# A helical minibinder against an archaeal DUF192 protein

The binder covered a surface of an archaeal DUF192 domain-containing protein formed by a short helix, the edge of a sheet and loops rich in phenylalanine. Structures were predicted rather than measured, and every effect came from comparing those modelled interfaces.

Target sequence: MLENITTKRAVADEVTVCKSRWCQARGLMFTCKNEKSALIFEFGGERQVSLHMFFVFYAIDVIFMDKNKRVVDLKNNFRPFTAYSSGKKAKFVAEVAAGLAGKSRTKIGDRMSF

Starting binder: SKELMEAELEFFELMKELVEKDPEKAKELFKPIFEQAFGKDIFKGIKTQEEAQKIMMEFVDDMIEEAEEQLKEQNQ

A model of the two together, with the target as the first chain:
């Protein structure tokens, strides 16, 4: 489960952690929308992150977290066929269905658990 | 879905042909995809077109193999 500890709200019921470079490159390409799950990229260390939505056919929310699982950046309603580069370094990036960051009241500075 | 898995397989098969035929175009076209996994500097330390082509081919081959396995499991 991806949970916002600060707000005491679940963000997603199921978590898949994507550690391999190929898993991270593919991301959500060619998948169906799943409102119950989070895809979480785990990088080797904190780095600047550029994301793509090519061949992702639905909008998502993106939660960028440091090594302590604190939110350092948010991209709400990230649209198909676009790209986004965060100016903040992150060790974890959670991709969830659009609206879930808002429903969990997730904000920059919050502590996440997964 | 089966339709999305088939579309994924077709896409990466076309990408494999592009990587073999014109690796410079493949590199530019899929730069955002590789940057997501490897960062903006993925091609910075690569000295030759052959090294870039090898990395792209490894990715595409892995994606094709995974998609084919998923389709076989769905057909069983």

The 76-residue binder had three helices. Helix 1 lay against target F30, helix 2 ran past target A25, R47 and H52, and helix 3 covered target W22. Each candidate was made from, and compared with, the best design so far, called the reference.

## 1. P32G, I33V and A37V

In binder helix 2, P32 touched target F54 and I33 touched A25, M29 and H52. Binder A37 sat against target R21, Q24 and A25, its backbone hydrogen-bonded to R47.

The candidate ranked far lower. It could not be placed reliably, so no single change could be blamed.

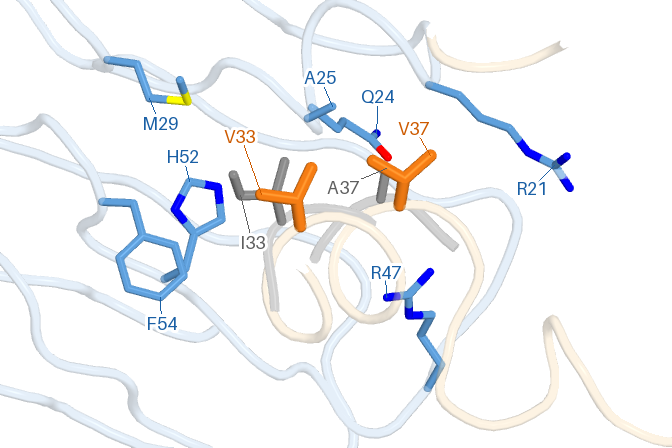
Binder changes A37V and I33V near target A25, M29 and H52, with old side chains gray, new ones orange and target residues blue. Throughout, dashed lines are the polar contacts of just the one model drawn; the text follows the consensus of the predictions, so the two can differ.

## 2. Q36A and E65P

Binder Q36, in helix 2, hydrogen-bonded to the backbone of target Q24 and H52 and packed against F41, L51 and H52. Binder E65, in helix 3, had no lasting contact.

The predicted loss was large, and the binding position became uncertain. Alanine lacks glutamine's amide and proline disrupts helices, so either could have been responsible.

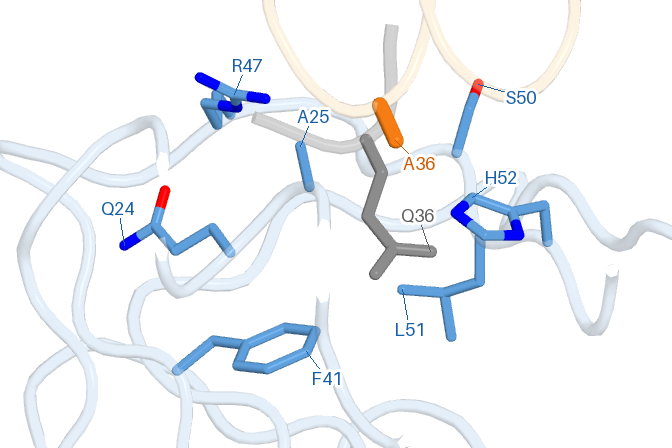
Binder Q36A among target Q24, F41, L51 and H52.

## 3. A7V, P32T and E35L

Binder A7, in helix 1, rested on target F30, and P32 on target F54. The backbone of binder E35 hydrogen-bonded to target R47.

Computed binding went down sharply. With no dependable model of the complex, contacts offered no explanation.

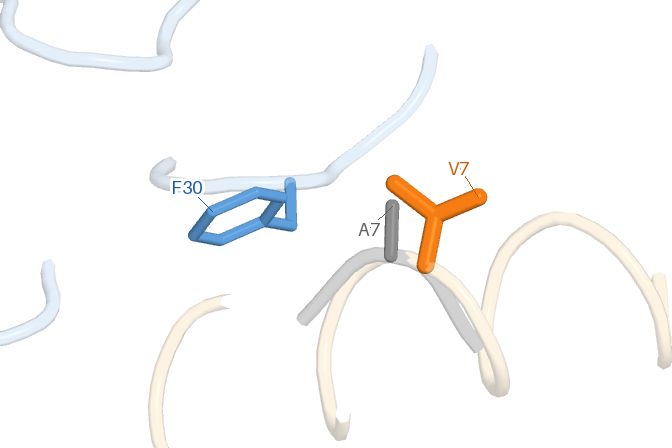
Binder A7V beside target F30, overlaid on the earlier design's pose.

## 4. E8Q and Q36K

Binder E8, in helix 1, touched target F30 and formed a salt bridge with R26. Binder Q36 held its hydrogen bonds to the target backbone.

The pair was predicted to destabilize the complex greatly, and no trustworthy pose emerged. Glutamine would give up the salt bridge, while lysine, unlike an amide, cannot accept a hydrogen bond. Either might have mattered.

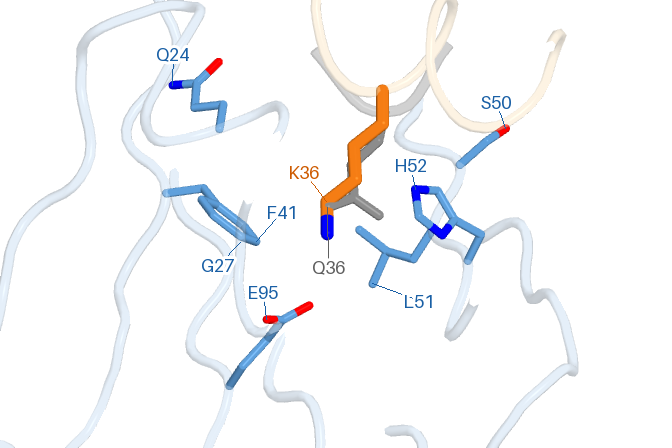
Binder Q36K near target Q24, F41, H52 and E95.

## 5. L4V and D62V

Binder L4, in helix 1, packed against target F30, T31, C32 and F57. Binder D62, in helix 3, lay on target W22.

This candidate ranked higher and became the reference. Binder V4 reached only target F30, which binder F12 now also touched, and V62 stayed on target W22. Valine may have suited the tryptophan ring better than a carboxylate did, although neither change was tested alone.

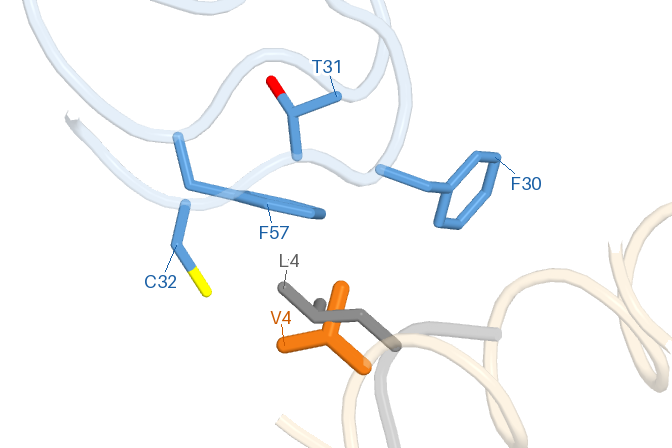
Binder L4V facing target F30, T31, C32 and F57.

## 6. V4L, V62E and E68K

Binder V4 touched target F30 and V62 touched target W22, while E68, in helix 3, had no regular partner.

The result was a predicted loss. Leucine regained target C32 and F57, and E62 still met target W22. Returning an acid to that ring was a plausible cause, consistent with candidate 5. Binder K68 made no persistent contact.

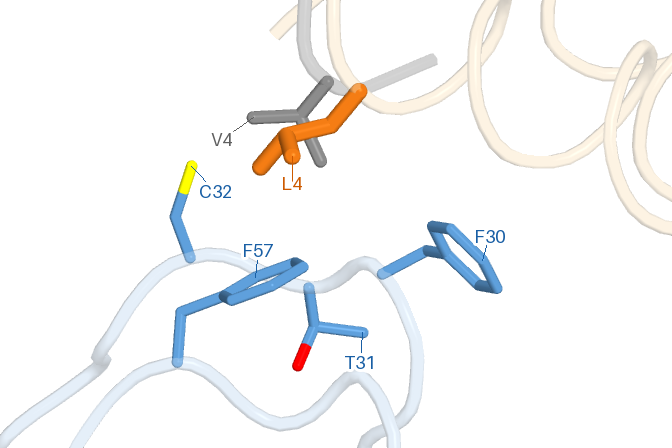
Binder V4L alongside target F30, C32 and F57.

## 7. Q36T and I55L

Binder Q36 bridged the backbone of target Q24 and H52. Binder I55, in helix 3, only grazed target W22.

Computed binding went down. Binder L55 packed against target W22, but T36 exchanged the glutamine's side-chain hydrogen bonds for one to the backbone of target S50. Threonine was probably too short to reach the original partners.

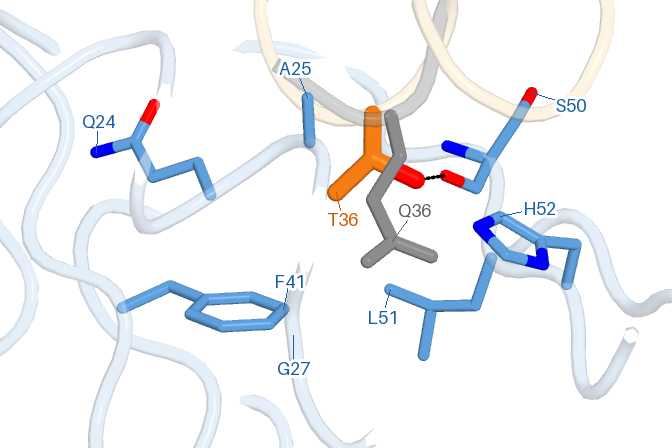
Binder Q36T near target Q24, F41, S50 and H52.

## 8. V4L, M5K and G45K

Binder V4 touched only target F30. Neither M5, in helix 1, nor G45, in a binder loop, held a stable contact.

These changes were predicted to stabilize the complex, and all were carried forward. Binder L4 again spanned target F30, T31, C32 and F57, this time with V62 retained. K5 brushed target F30 and K45 found no partner. Leucine's longer reach may have helped, but the lysines could also have contributed.

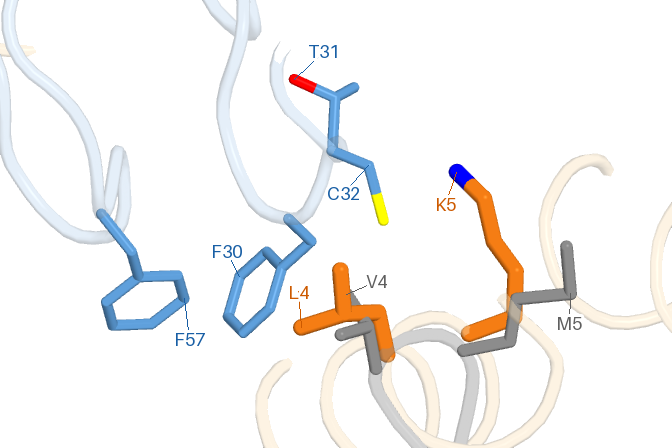
Binder V4L and M5K by target F30, T31, C32 and F57.

## 9. I33R and E66D

Binder I33 nestled among target A25, M29 and H52. Binder E66, in helix 3, made no consistent contact.

The candidate ranked far below the reference. Binder R33 kept the same neighbours, and D66 gained a salt bridge with target R26. The likely cost was forcing a long, charged side chain into a largely nonpolar site.

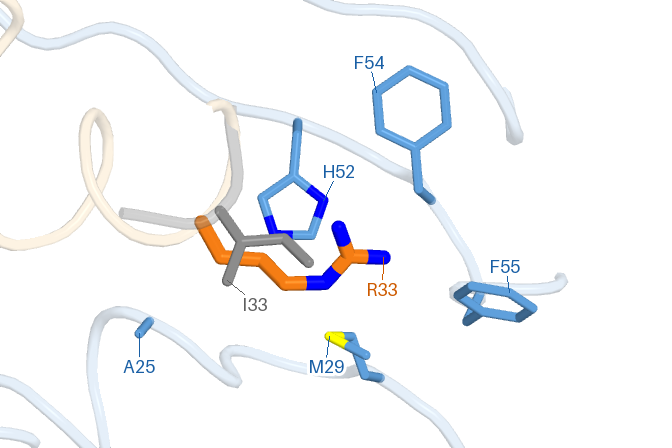
Binder I33R among target A25, M29 and H52.

## 10. Q36T, I46L and E66D

Binder Q36 reached the backbone of target Q24 and H52, whereas loop residue I46, like E66, had no steady partner.

A predicted loss followed. Binder T36 bonded to the backbone of target S50 instead, and I33 slipped off target A25 and M29. Binder L46 stayed clear of the target. The salt bridge from binder D66 to target R26 apparently could not offset the disturbance in helix 2.

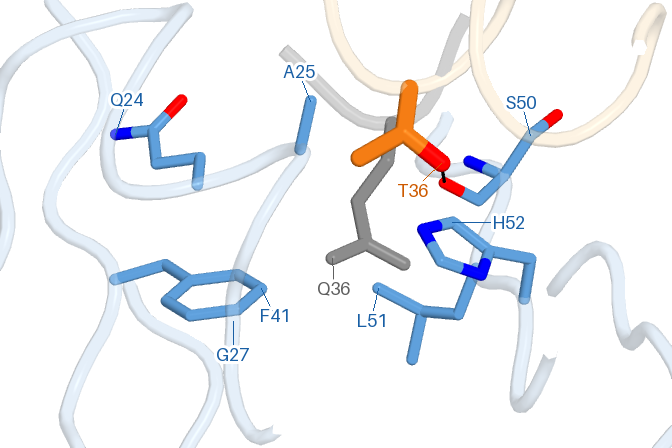
Binder Q36T near target A25, S50 and H52.

## 11. F11Y and E35K

Binder F11, in helix 1, packed against target F30 and F55, and the backbone of E35 bonded to target R47.

Computed binding was about unchanged, so the reference stayed. Binder Y11 kept the same aromatic partners, suggesting room for a hydroxyl. K35 lost the hydrogen bond but touched target S50.

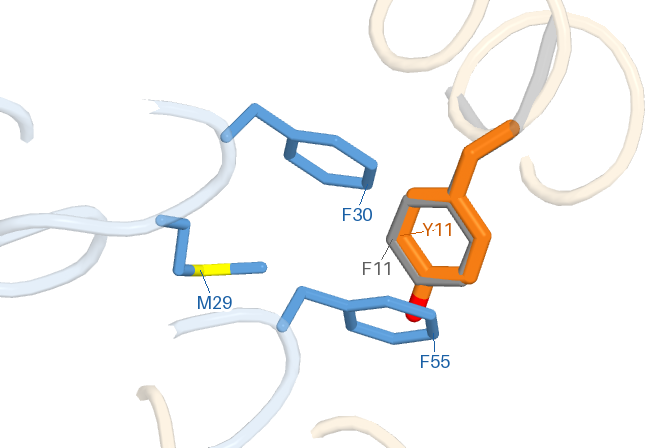
Binder F11Y beside target M29, F30 and F55.

## 12. E8L and K40Q

In this reference, binder E8 leaned on target F30, and loop residue K40 skimmed target S50 and S85.

The candidate ranked lower. Binder L8 still touched target F30, and Q40 still skimmed S50, so contacts explained little. Leucine did rule out the salt bridge to target R26 seen in the starting design.

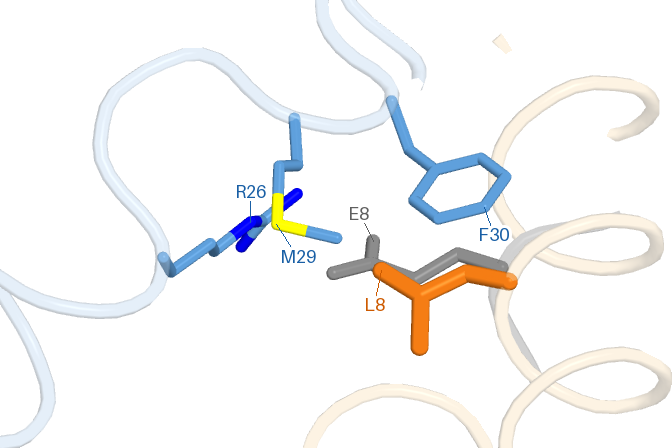
Binder E8L near target R26, M29 and F30.

## 13. I55L and E58D

Both positions lay in binder helix 3, where I55 now packed against target W22 and E58 only just reached it.

The pair gave a predicted gain and became the reference. Binder L55 and D58 both packed against target W22, while binder F34 lost touch with it. The new shapes may have fitted the ring better, but the credit could not be divided.

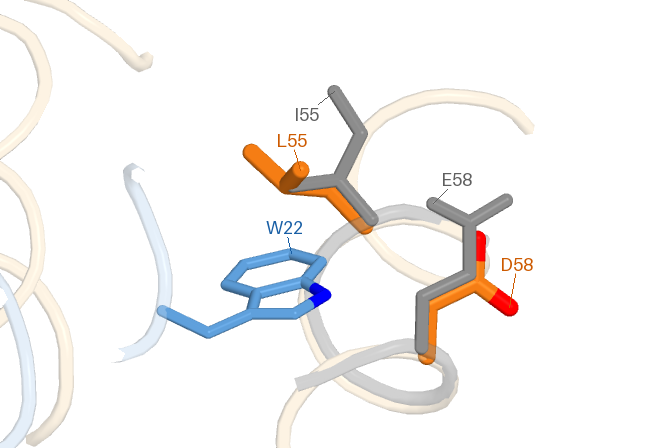
Binder I55L and E58D around target W22.

## 14. Q36T and E66D

Binder Q36 still bonded to the backbone of target Q24 and H52, and E66 remained without a partner.

The changes were predicted to destabilize the complex. Binder T36 again turned to target S50, the backbone of binder A37 lost its bond to target R47, and D66 made no lasting contact. The missing amide was the likelier cause.

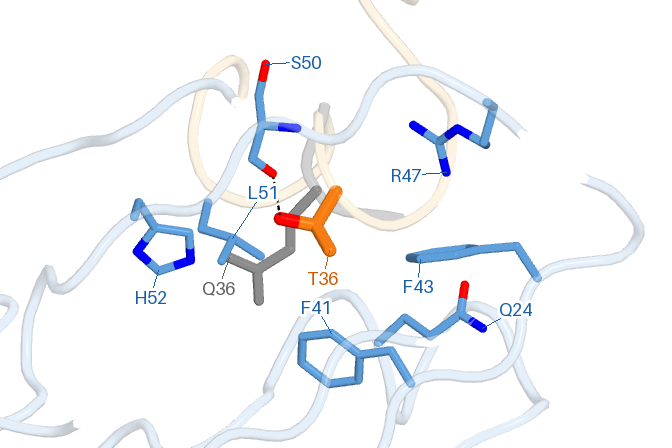
Binder Q36T among target Q24, F41, R47, S50 and H52.

## 15. E65K and E66D

Neither glutamate, both in binder helix 3, regularly touched the target.

This candidate ranked about level with the reference and was not kept. The replacements formed no steady contacts either. E66D thus appeared tolerated, pointing to I33R and Q36T as the likely causes of the losses it had accompanied.

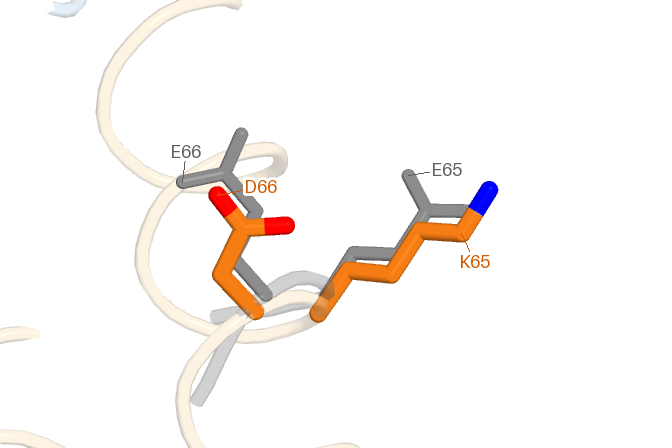
Binder E66D and E65K, with no target residue close enough to draw.

## 16. S1N and Q36T

Binder S1, at the chain's start, lightly touched target C32, and Q36 linked the backbone of target Q24 and H52.

Computed binding went down. Binder N1 packed against target C32, and F34 against target W22 and A25, but T36 again bonded to target S50 in place of the glutamine's partners. Added packing seemingly could not replace those hydrogen bonds.

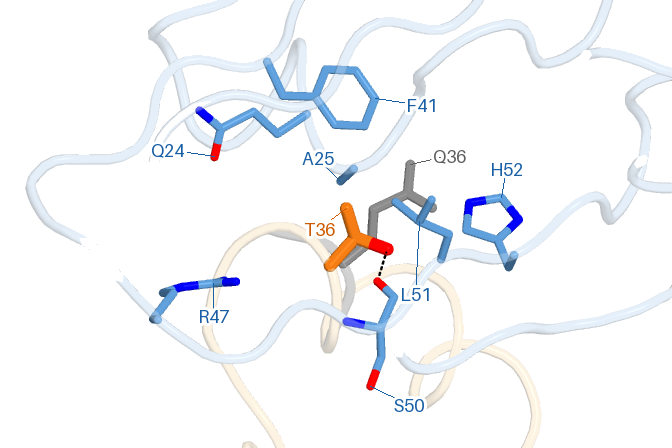
Binder Q36T near target Q24, F41, S50 and H52.

## The final design

Candidate 13 was the best overall, ranking far higher than the start with a confidently predicted interface. It carried M5K, G45K, I55L, E58D and D62V, with position 4 back at leucine.

Final binder: SKELKEAELEFFELMKELVEKDPEKAKELFKPIFEQAFGKDIFKKIKTQEEAQKLMMDFVDVMIEEAEEQLKEQNQ

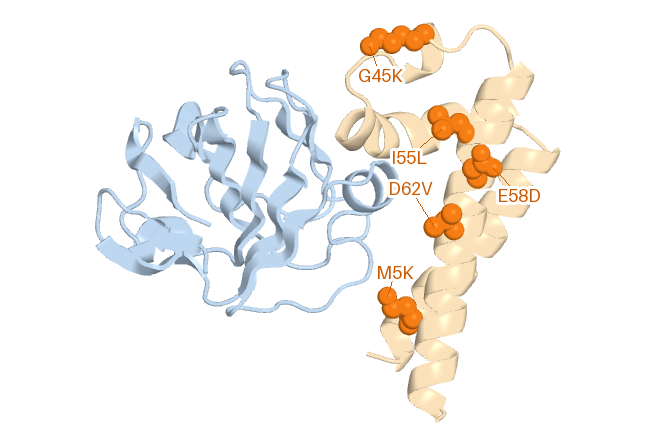
The final complex, with the target pale blue, the binder pale orange and side chains that differ from the start as orange spheres.

## What the predictions favored

In helix 2, the predictions favored glutamine at binder position 36, its amide bonded to the backbone of target Q24 and H52. Every candidate that replaced it ranked lower, though always alongside other changes. They also favored nonpolar I33 against target A25, M29 and H52. Small A37 fitted close to target R21 and R47, but its role was never isolated.

Around target W22, the preferred design used mostly nonpolar binder residues: F38, L55, F59 and V62. Acids fared worse at position 62, although D58 also touched the ring and belonged to a predicted gain.

Around target F30, the predictions favored binder L4, an aromatic residue at position 11 and E8, which paired with target R26 in the final model.

The changes to avoid, on these predictions, were replacing binder Q36, putting arginine at 33, returning an acid to 62 and, less certainly, removing the charge at 8.